# Side-chain changes in a minibinder against a Sphingobacterium virulence domain protein

Target, a bacterial virulence domain-containing protein from Sphingobacterium (possibly a single domain of it): MKKLATLFIIGSIAFHAFAQQRLIDMKYWNNKAVLPLVLYLSGDGGFNSFSNKLCELIAGAGYTVAALDSKNYFWKKKSPKEIAEDISNTLRTLLSSRQNMRLFVVGYSFGADAVPFIVNRLDPVVKKNVKSVVLLEPSVSTDLEIHIADILGRSNIKRSLDVVSEINRMDGVKTGIILGDDEADFPVQKITLKNFTKKYLSGGHHFSGNADQVAKNTVALF

Starting minibinder, 66 residues: GIQTFEITADQTPDEQEAVLERLDAALKEKEAKEGHLDDEDLDNLLDATSDFFARGEGTVTLKVDV

The two are predicted to dock like this:
């Protein structure tokens, strides 16, 4: 009588190492706030005194602020899709830990140029929480990359991406645009959004560093 | 190797911008090769260049080891 040899096929357990979703570094104010999360994108100067004070003041009004340093994050060129994926992954994590899942998005200068490209490409689960966008001193073009000539204020190069057209694709998003009164050549008349507010503040492109005035007017447009 | 960038007050604004664009490209190439860019070195370069534009005369010489 032949013993049947039971062939044990020990299949290798393929350990599927899923690539961990990359969370981008952000600076935080007021992490335990009950008011909505505010995503802030800085200008190409990064977290300078104006941006730090602005975030502090918005947080002082009762919001949690998560701020992206655009100087560091956009130093290497990224596609709009890649940027929106990074931001979506980070926002999903931040919002999942909150009772208030409402989201406001604020961008200053370079950050204001980037925001429409991000908002229009956010993962639907995140995008549905966006209640308003406030753009501080947007320009007409960007390439979503930091340039030293732009940091120094020494460039007139028109970049490849049209910011005005991208803003106009934010249909259904409450949008405010805040401009300086002596450097504001942004073509506001080309904005076609139905839920849109424009405001002019004194002090030019940097608002004379008056972060208090900017914070008050930003929060009022949420 | 070391690349050198010279900006002078005698240059036109367009010529100065062109030097800044070449400097920017060199910094991007360096970061791509090394995986990072030293923040202090970048800040020192930006400060020297900003000081040049503020004084409005003479020359600034900038070096990048690419």
């Amino acid at each position: 009588m032949k013993k049947l040899a039971t062939l044990f096929i020990i299949g290798s357990i393929a350990f599927h190492a899923f690539a961990q979703q990359r969370l981008i570094d952000m600076k935080y104010w007021n992490n335990k706030a009950v008011l909505p999360l505010v995503l802030y994108l800085s200008g190409d100067g990064g977290f300078n005194s104006f941006s730090n004070k602005l975030c502090e003041l918005i947080a002082g009004a009762g919001y949690t602020v998560a701020a992206l340093d655009s100087k560091n994050y956009f130093w290497k060129k990224k596609s709009p899709k890649e940027i929106a994926e990074d931001i979506s992954n980070t926002l999903r994590t931040l919002l999942s830990s909150r009772q208030n899942m409402r989201l406001f998005v604020v961008g200053y200068s370079f950050g204001a140029d980037a925001v429409p490209f991000i908002v229009n490409r956010l993962d639907p689960v995140v995008k549905k929480n966006v209640k308003s966008v406030v753009l501080l001193e947007p320009s007409v073009s960007t390439d979503l990359e930091i340039h030293i000539a732009d940091i120094l204020g020494r460039s007139n190069i028109k970049r490849s991406l049209d910011v005005v057209s991208e803003i106009n694709r934010m249909d259904g998003v409450k949008t405010g645009i805040i401009l300086g009164d002596d450097e504001a050549d942004f073509p506001v008349q080309k904005i076609t959004l139905k839920n849109f507010t424009k405001k002019y503040l004194s002090g030019g492109h940097h608002f004379s560093g008056n972060a208090d005035q900017v914070a008050k007017n930003t929060v009022a447009l949420f | 190797g070391i690349q050198t960038f010279e900006i002078t007050a005698d240059q036109t604004p367009d010529e100065q911008e062109a030097v800044l664009e070449r400097l920017d490209a060199a910094l991007k190439e360096k970061e791509a090769k090394e995986g990072h860019l030293d923040d202090e070195d970048l800040d020192n370069l930006l400060d020297a260049t900003s000081d040049f534009f503020a004084r409005g005369e003479g020359t600034v010489t900038l070096k990048v080891d690419v």

The site combined the target's hydrophobic Trp75, Ile148, Ala149, Ile151 and Leu152 with polar residues including Lys71, Asn72, Glu145 and Arg154. The binder faced it with two helices and their connecting loop. All structures and binding outcomes here came from computation, not experiment.

Each candidate was compared with its parent, the best design up to that point, and only a candidate that ranked higher passed its changes on.

## The edge near target Arg154 and Arg159

The first candidate carried Phe53Tyr in helix 2, where phenylalanine lay against target Arg154. Its rank was essentially unchanged. Tyrosine kept that contact, suggesting that either ring could rest against the arginine and that the hydroxyl added little.

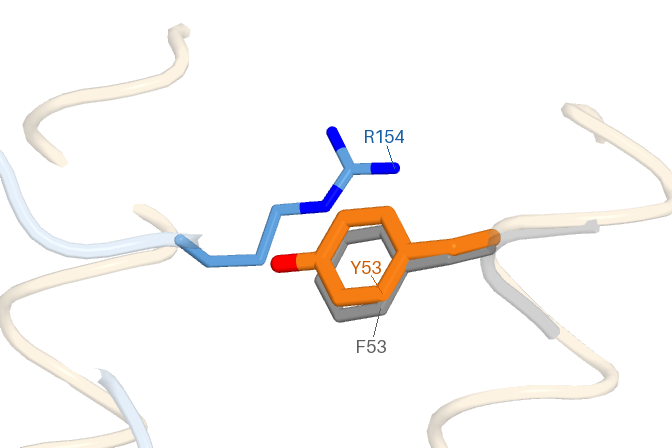
Phe53Tyr beside target Arg154, with the old side chain in gray, the new one in orange and target residues in blue. Dashes in these pictures mark polar contacts in a single prediction; some don't hold up in repeat predictions, and the text doesn't count them.

Glu21Ile replaced a helix 1 glutamate that touched target Ile157 and formed a salt bridge with Arg159. The candidate scored about level with the parent. Isoleucine only grazed Ile157, and binder Asp24 lost its hydrogen bond to target His147, so both that bond and the salt bridge appeared dispensable.

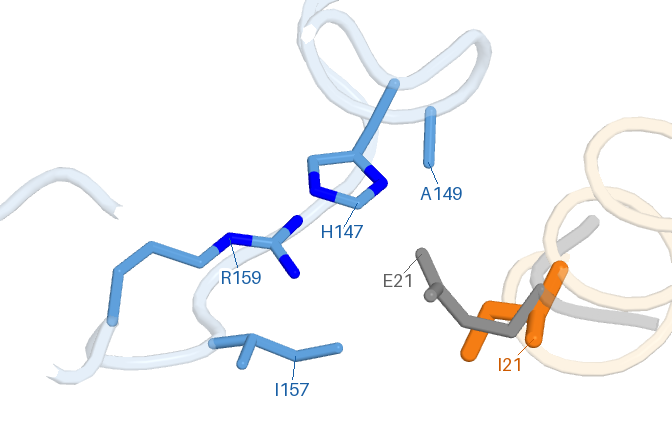
Glu21Ile with target His147, Ala149, Ile157 and Arg159.

## The span from target Trp75 to Arg159

Lys28Leu changed a helix 1 lysine that lay against target Trp75, paired with Glu145 and hydrogen-bonded to the Ile146 backbone. Binding was predicted to be much weaker, and no reliable pose emerged. Leucine offered hydrocarbon for the tryptophan, but probably could not make up for the charged amino group.

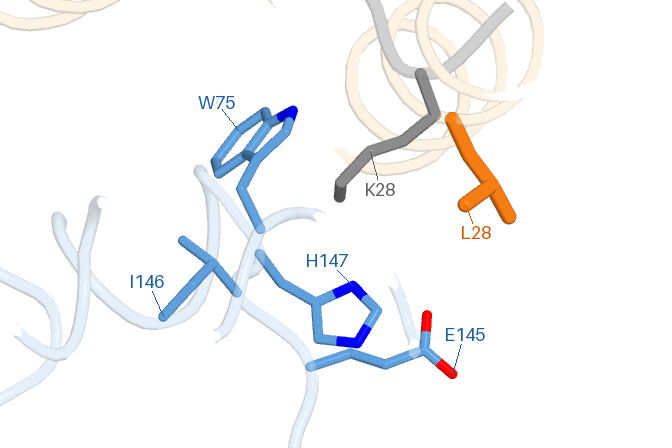
Lys28Leu with target Trp75, Glu145, Ile146 and His147.

Glu21Arg and Phe53Met together altered the binder's partners for target Arg159 and Arg154, respectively. This candidate ranked far lower and could not be placed with confidence. Repulsion between the new arginine and Arg159, loss of the aromatic ring, or both may have been responsible.

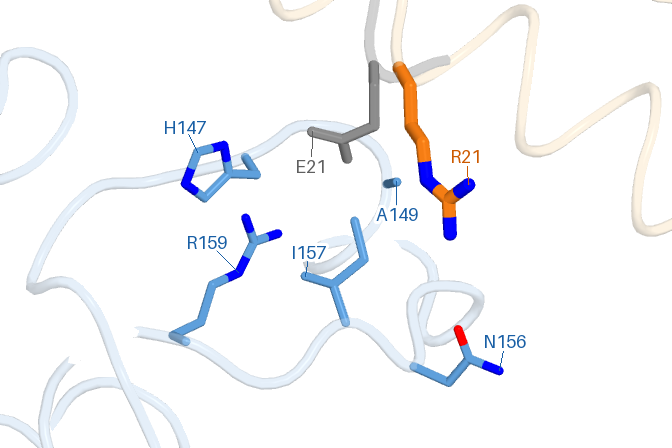
Glu21Arg with target His147, Ala149, Asn156, Ile157 and Arg159.

In the binder's loop, Leu37Pro replaced a leucine resting on target Trp75. The result was inferior by the score. Proline still touched the tryptophan, so the contacts did not explain the decline, although its rigid backbone may have suited the loop poorly.

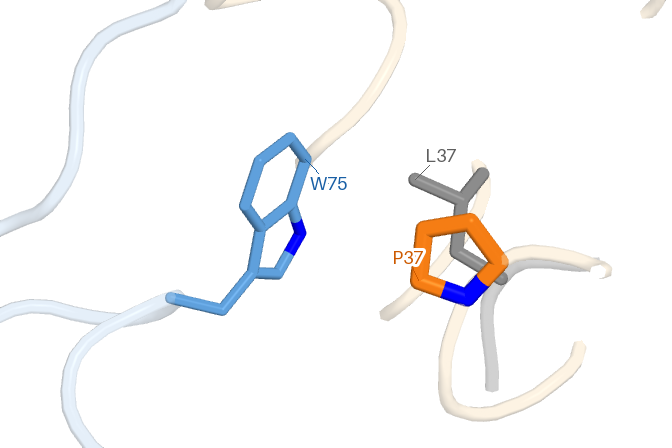
Leu37Pro beside target Trp75.

Phe53Ser exchanged the ring against target Arg154 for a small polar side chain. The change was expected to hurt severely, and the binding pose became uncertain. Since tyrosine had been tolerated, the position seemed to need a broad, flat surface that serine lacked.

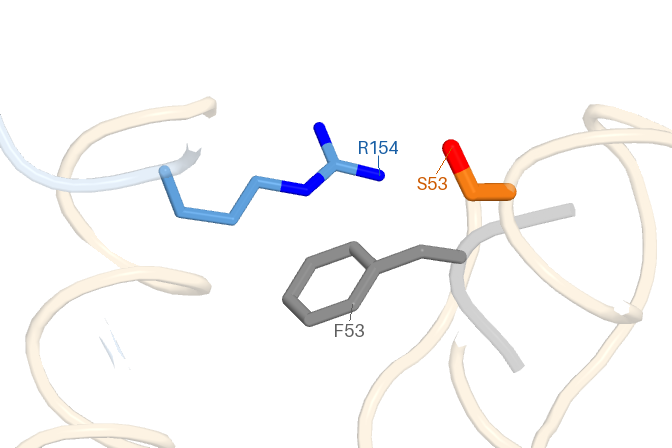
Phe53Ser beside target Arg154.

The next candidate combined Glu17Leu and Leu27Met in helix 1. Glu17 had hydrogen-bonded to target Ser155 and the Asn156 backbone and touched Ile157, while Leu27 had contacted target Trp75 and Ile148. The pair ranked higher and was carried forward. Leu17 now lay against Ser155 and Met27 against Trp75. In helix 2, binder Asp39 gained a hydrogen bond to target Asn72, and binder Leu42 reached target Lys71 and Ile148, although the binder's Glu21 salt bridge was lost. Helix 2 may have settled more closely, but neither change could be credited alone.

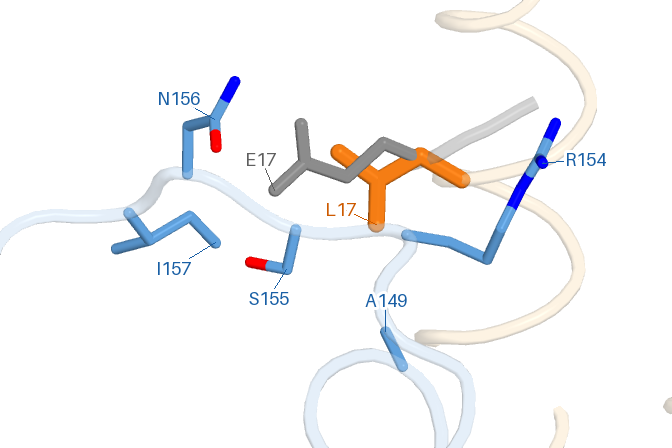
Glu17Leu with target Ala149, Arg154, Ser155, Asn156 and Ile157.

## Target Asn72 and the hydrophobic center

Asp39Leu removed the helix 2 carboxylate that hydrogen-bonded to target Asn72. This candidate was predicted to bind more tightly and became the parent. Leucine packed against the same asparagine. Nonpolar contact was plausibly worth more than the hydrogen bond, because partly burying a carboxylate carries a cost in lost hydration.

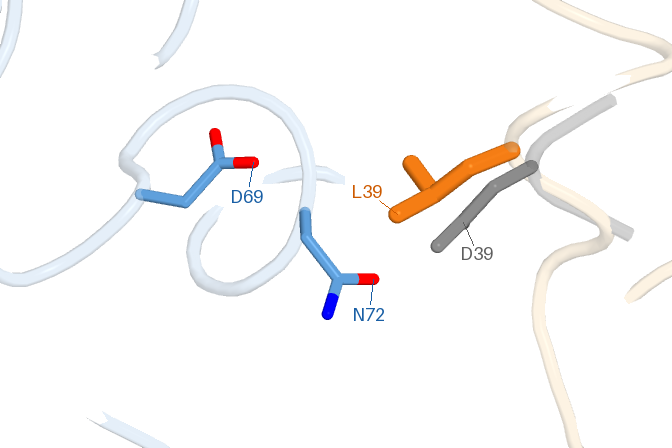
Asp39Leu with target Asp69 and Asn72.

Leu20Ile and Leu37Arg were introduced together. Leu20, in helix 1, had contacted target Ala149, Leu152 and Arg154, and Leu37 had touched target Trp75. The candidate was far inferior by the score. Ile20 traded Arg154 for target Ile148, while Arg37 left Trp75, hydrogen-bonded to target Asn72 and approached the like charge of Lys78. Repulsion and altered packing were both plausible causes, and their effects could not be separated.

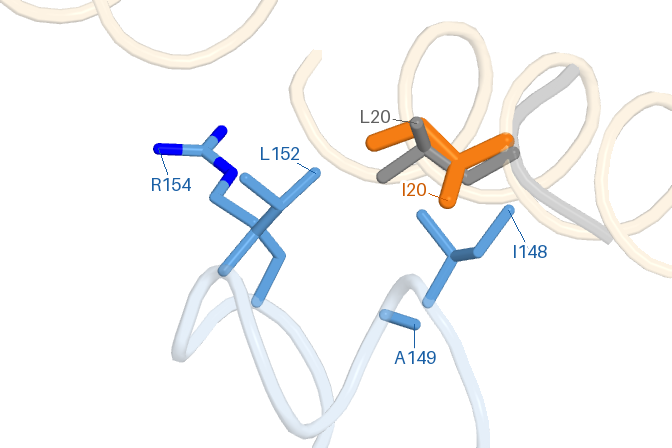
Leu20Ile with target Ile148, Ala149, Leu152 and Arg154.

Leu20Phe enlarged the side chain seated among target Ala149, Leu152 and Arg154. Much weaker binding was predicted. Phenylalanine retained those neighbors, but binder Gln16 lost a hydrogen bond to Arg154 and binder Leu46 lost contact with target Ile148. The ring may have been too bulky to let nearby residues seat properly.

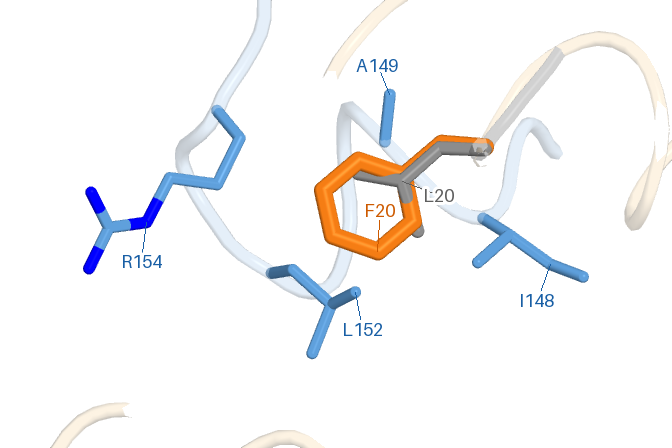
Leu20Phe with target Ile148, Ala149, Leu152 and Arg154.

## Around target Trp75 and Ile148

Leu23Phe and Lys28Phe placed two rings on helix 1. Leu23 had touched target Ile148, and Lys28 had engaged target Trp75, Glu145 and Ile146. The candidate ranked far lower, with no dependable pose. Loss of the lysine's polar contacts could have sufficed, as Lys28Leu suggested, though crowding at position 23 remained possible.

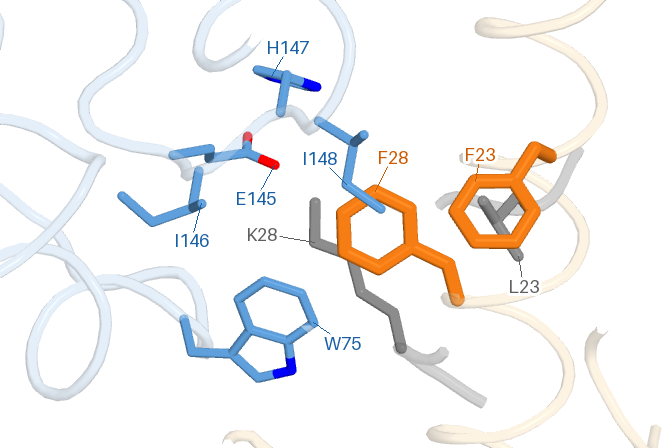
Lys28Phe and Leu23Phe with target Trp75, Glu145, Ile146, His147 and Ile148.

Leu37Pro was tested on the current parent, whose loop leucine still lay against target Trp75. It was again expected to hurt. This time proline made no consistent target contact, and binder Leu42 lost target Lys71. Both proline results fitted an unfavorable restriction of the loop.

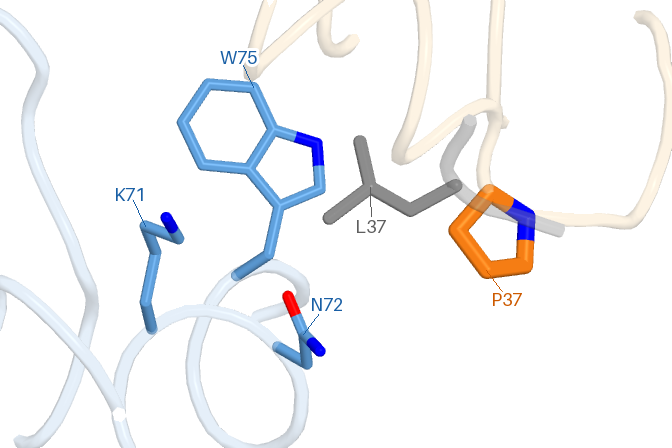
Leu37Pro with target Lys71, Asn72 and Trp75.

Asp24Glu lengthened a helix 1 side chain that touched target Ile148 and hydrogen-bonded to its backbone. Predicted binding stayed about the same. Glutamate kept those contacts and added a hydrogen bond to target His147, but its closeness to the target's negatively charged Glu145 may have canceled any gain.

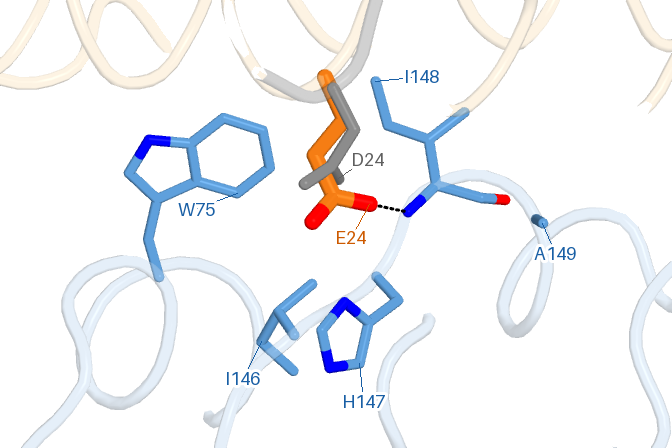
Asp24Glu with target Trp75, Ile146, His147, Ile148 and Ala149.

Glu31Thr shortened a residue late in helix 1 that leaned on target Trp75. Superior by the score, this candidate became the parent. Threonine both packed against the tryptophan and hydrogen-bonded to it. Glutamate had gained such a bond in earlier candidates only while losing its packing, so the benefit may have come from making both at once.

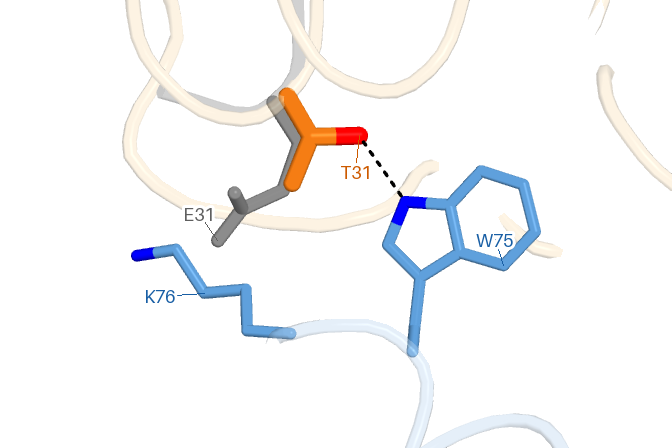
Glu31Thr with target Trp75 and Lys76.

## The target segment from His147 to Ser155

Leu17Val put a smaller, beta-branched residue where leucine touched target Ser155. The ranking hardly moved, and leucine was retained. Valine contacted target Arg154 instead, suggesting that this peripheral position allowed more than one fit.

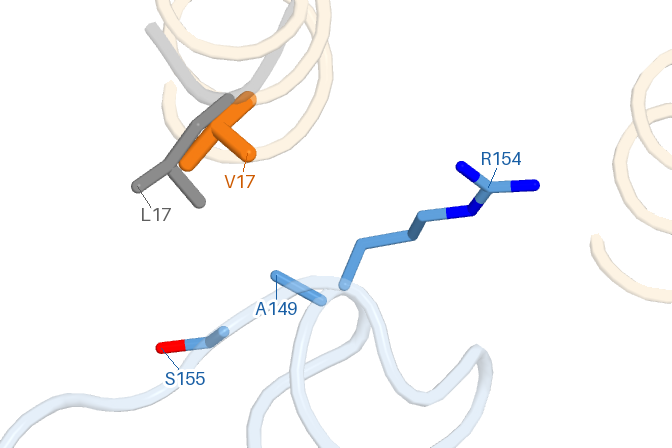
Leu17Val with target Ala149, Arg154 and Ser155.

In helix 2, Leu46Phe changed a residue nestled among target Ile148, Ile151 and Leu152. The candidate was predicted to bind far more weakly. Phenylalanine touched only Ile151, probably because its rigid ring could not follow the surface that the branched leucine had fitted.

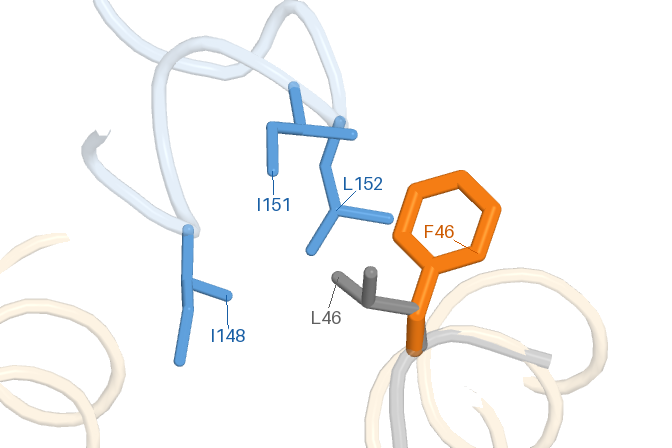
Leu46Phe with target Ile148, Ile151 and Leu152.

Asp24Glu was repeated on the parent carrying Thr31, where aspartate still contacted target Ile148 and its backbone. It ranked about level and was not kept. Glutamate again bonded to target His147 while approaching Glu145, consistent with the same balance of attraction and repulsion.

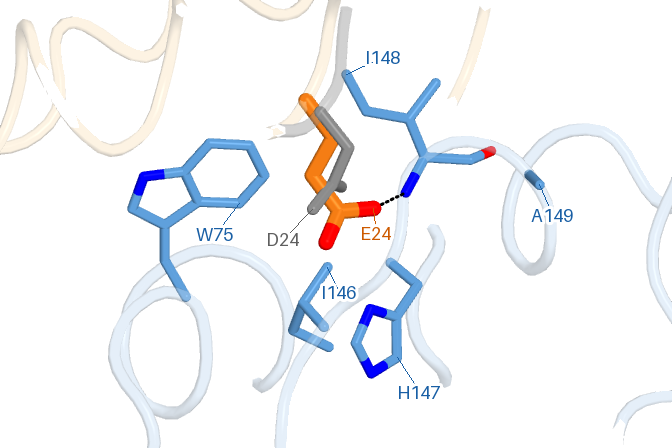
Asp24Glu with target Trp75, Ile146, His147, Ile148 and Ala149.

## The whole interface

The best design carried Glu17Leu, Leu27Met, Glu31Thr and Asp39Leu. It ranked far higher than the start, and its interface was predicted with confidence.

Final sequence: GIQTFEITADQTPDEQLAVLERLDAAMKEKTAKEGHLDLEDLDNLLDATSDFFARGEGTVTLKVDV

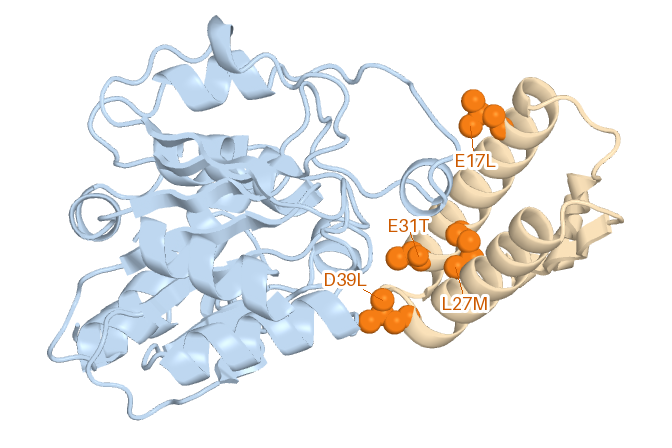
The final complex, with the target in pale blue, the binder in pale orange and side chains that differ from the start as orange spheres.

The predictions favored leucine at binder positions 20 and 46, against the target's hydrophobic patch from Ile148 to Leu152. Around target Trp75, the preferred binder presented Met27, a compact hydrogen-bonding Thr31, and Leu37 and Leu42. Binder Lys28 appeared central, combining contact with that tryptophan and polar bonds to target Glu145 and Ile146. Leucine was favored over aspartate at position 39, facing target Asn72, and an aromatic ring was favored at position 53, facing target Arg154.

Other binder positions were more permissive: 17 accepted leucine or valine, 21 glutamate or isoleucine, and 24 either acidic residue. The predictions argued against phenylalanine at 20 or 46, a hydrophobic replacement for Lys28, proline at 37 and serine at 53.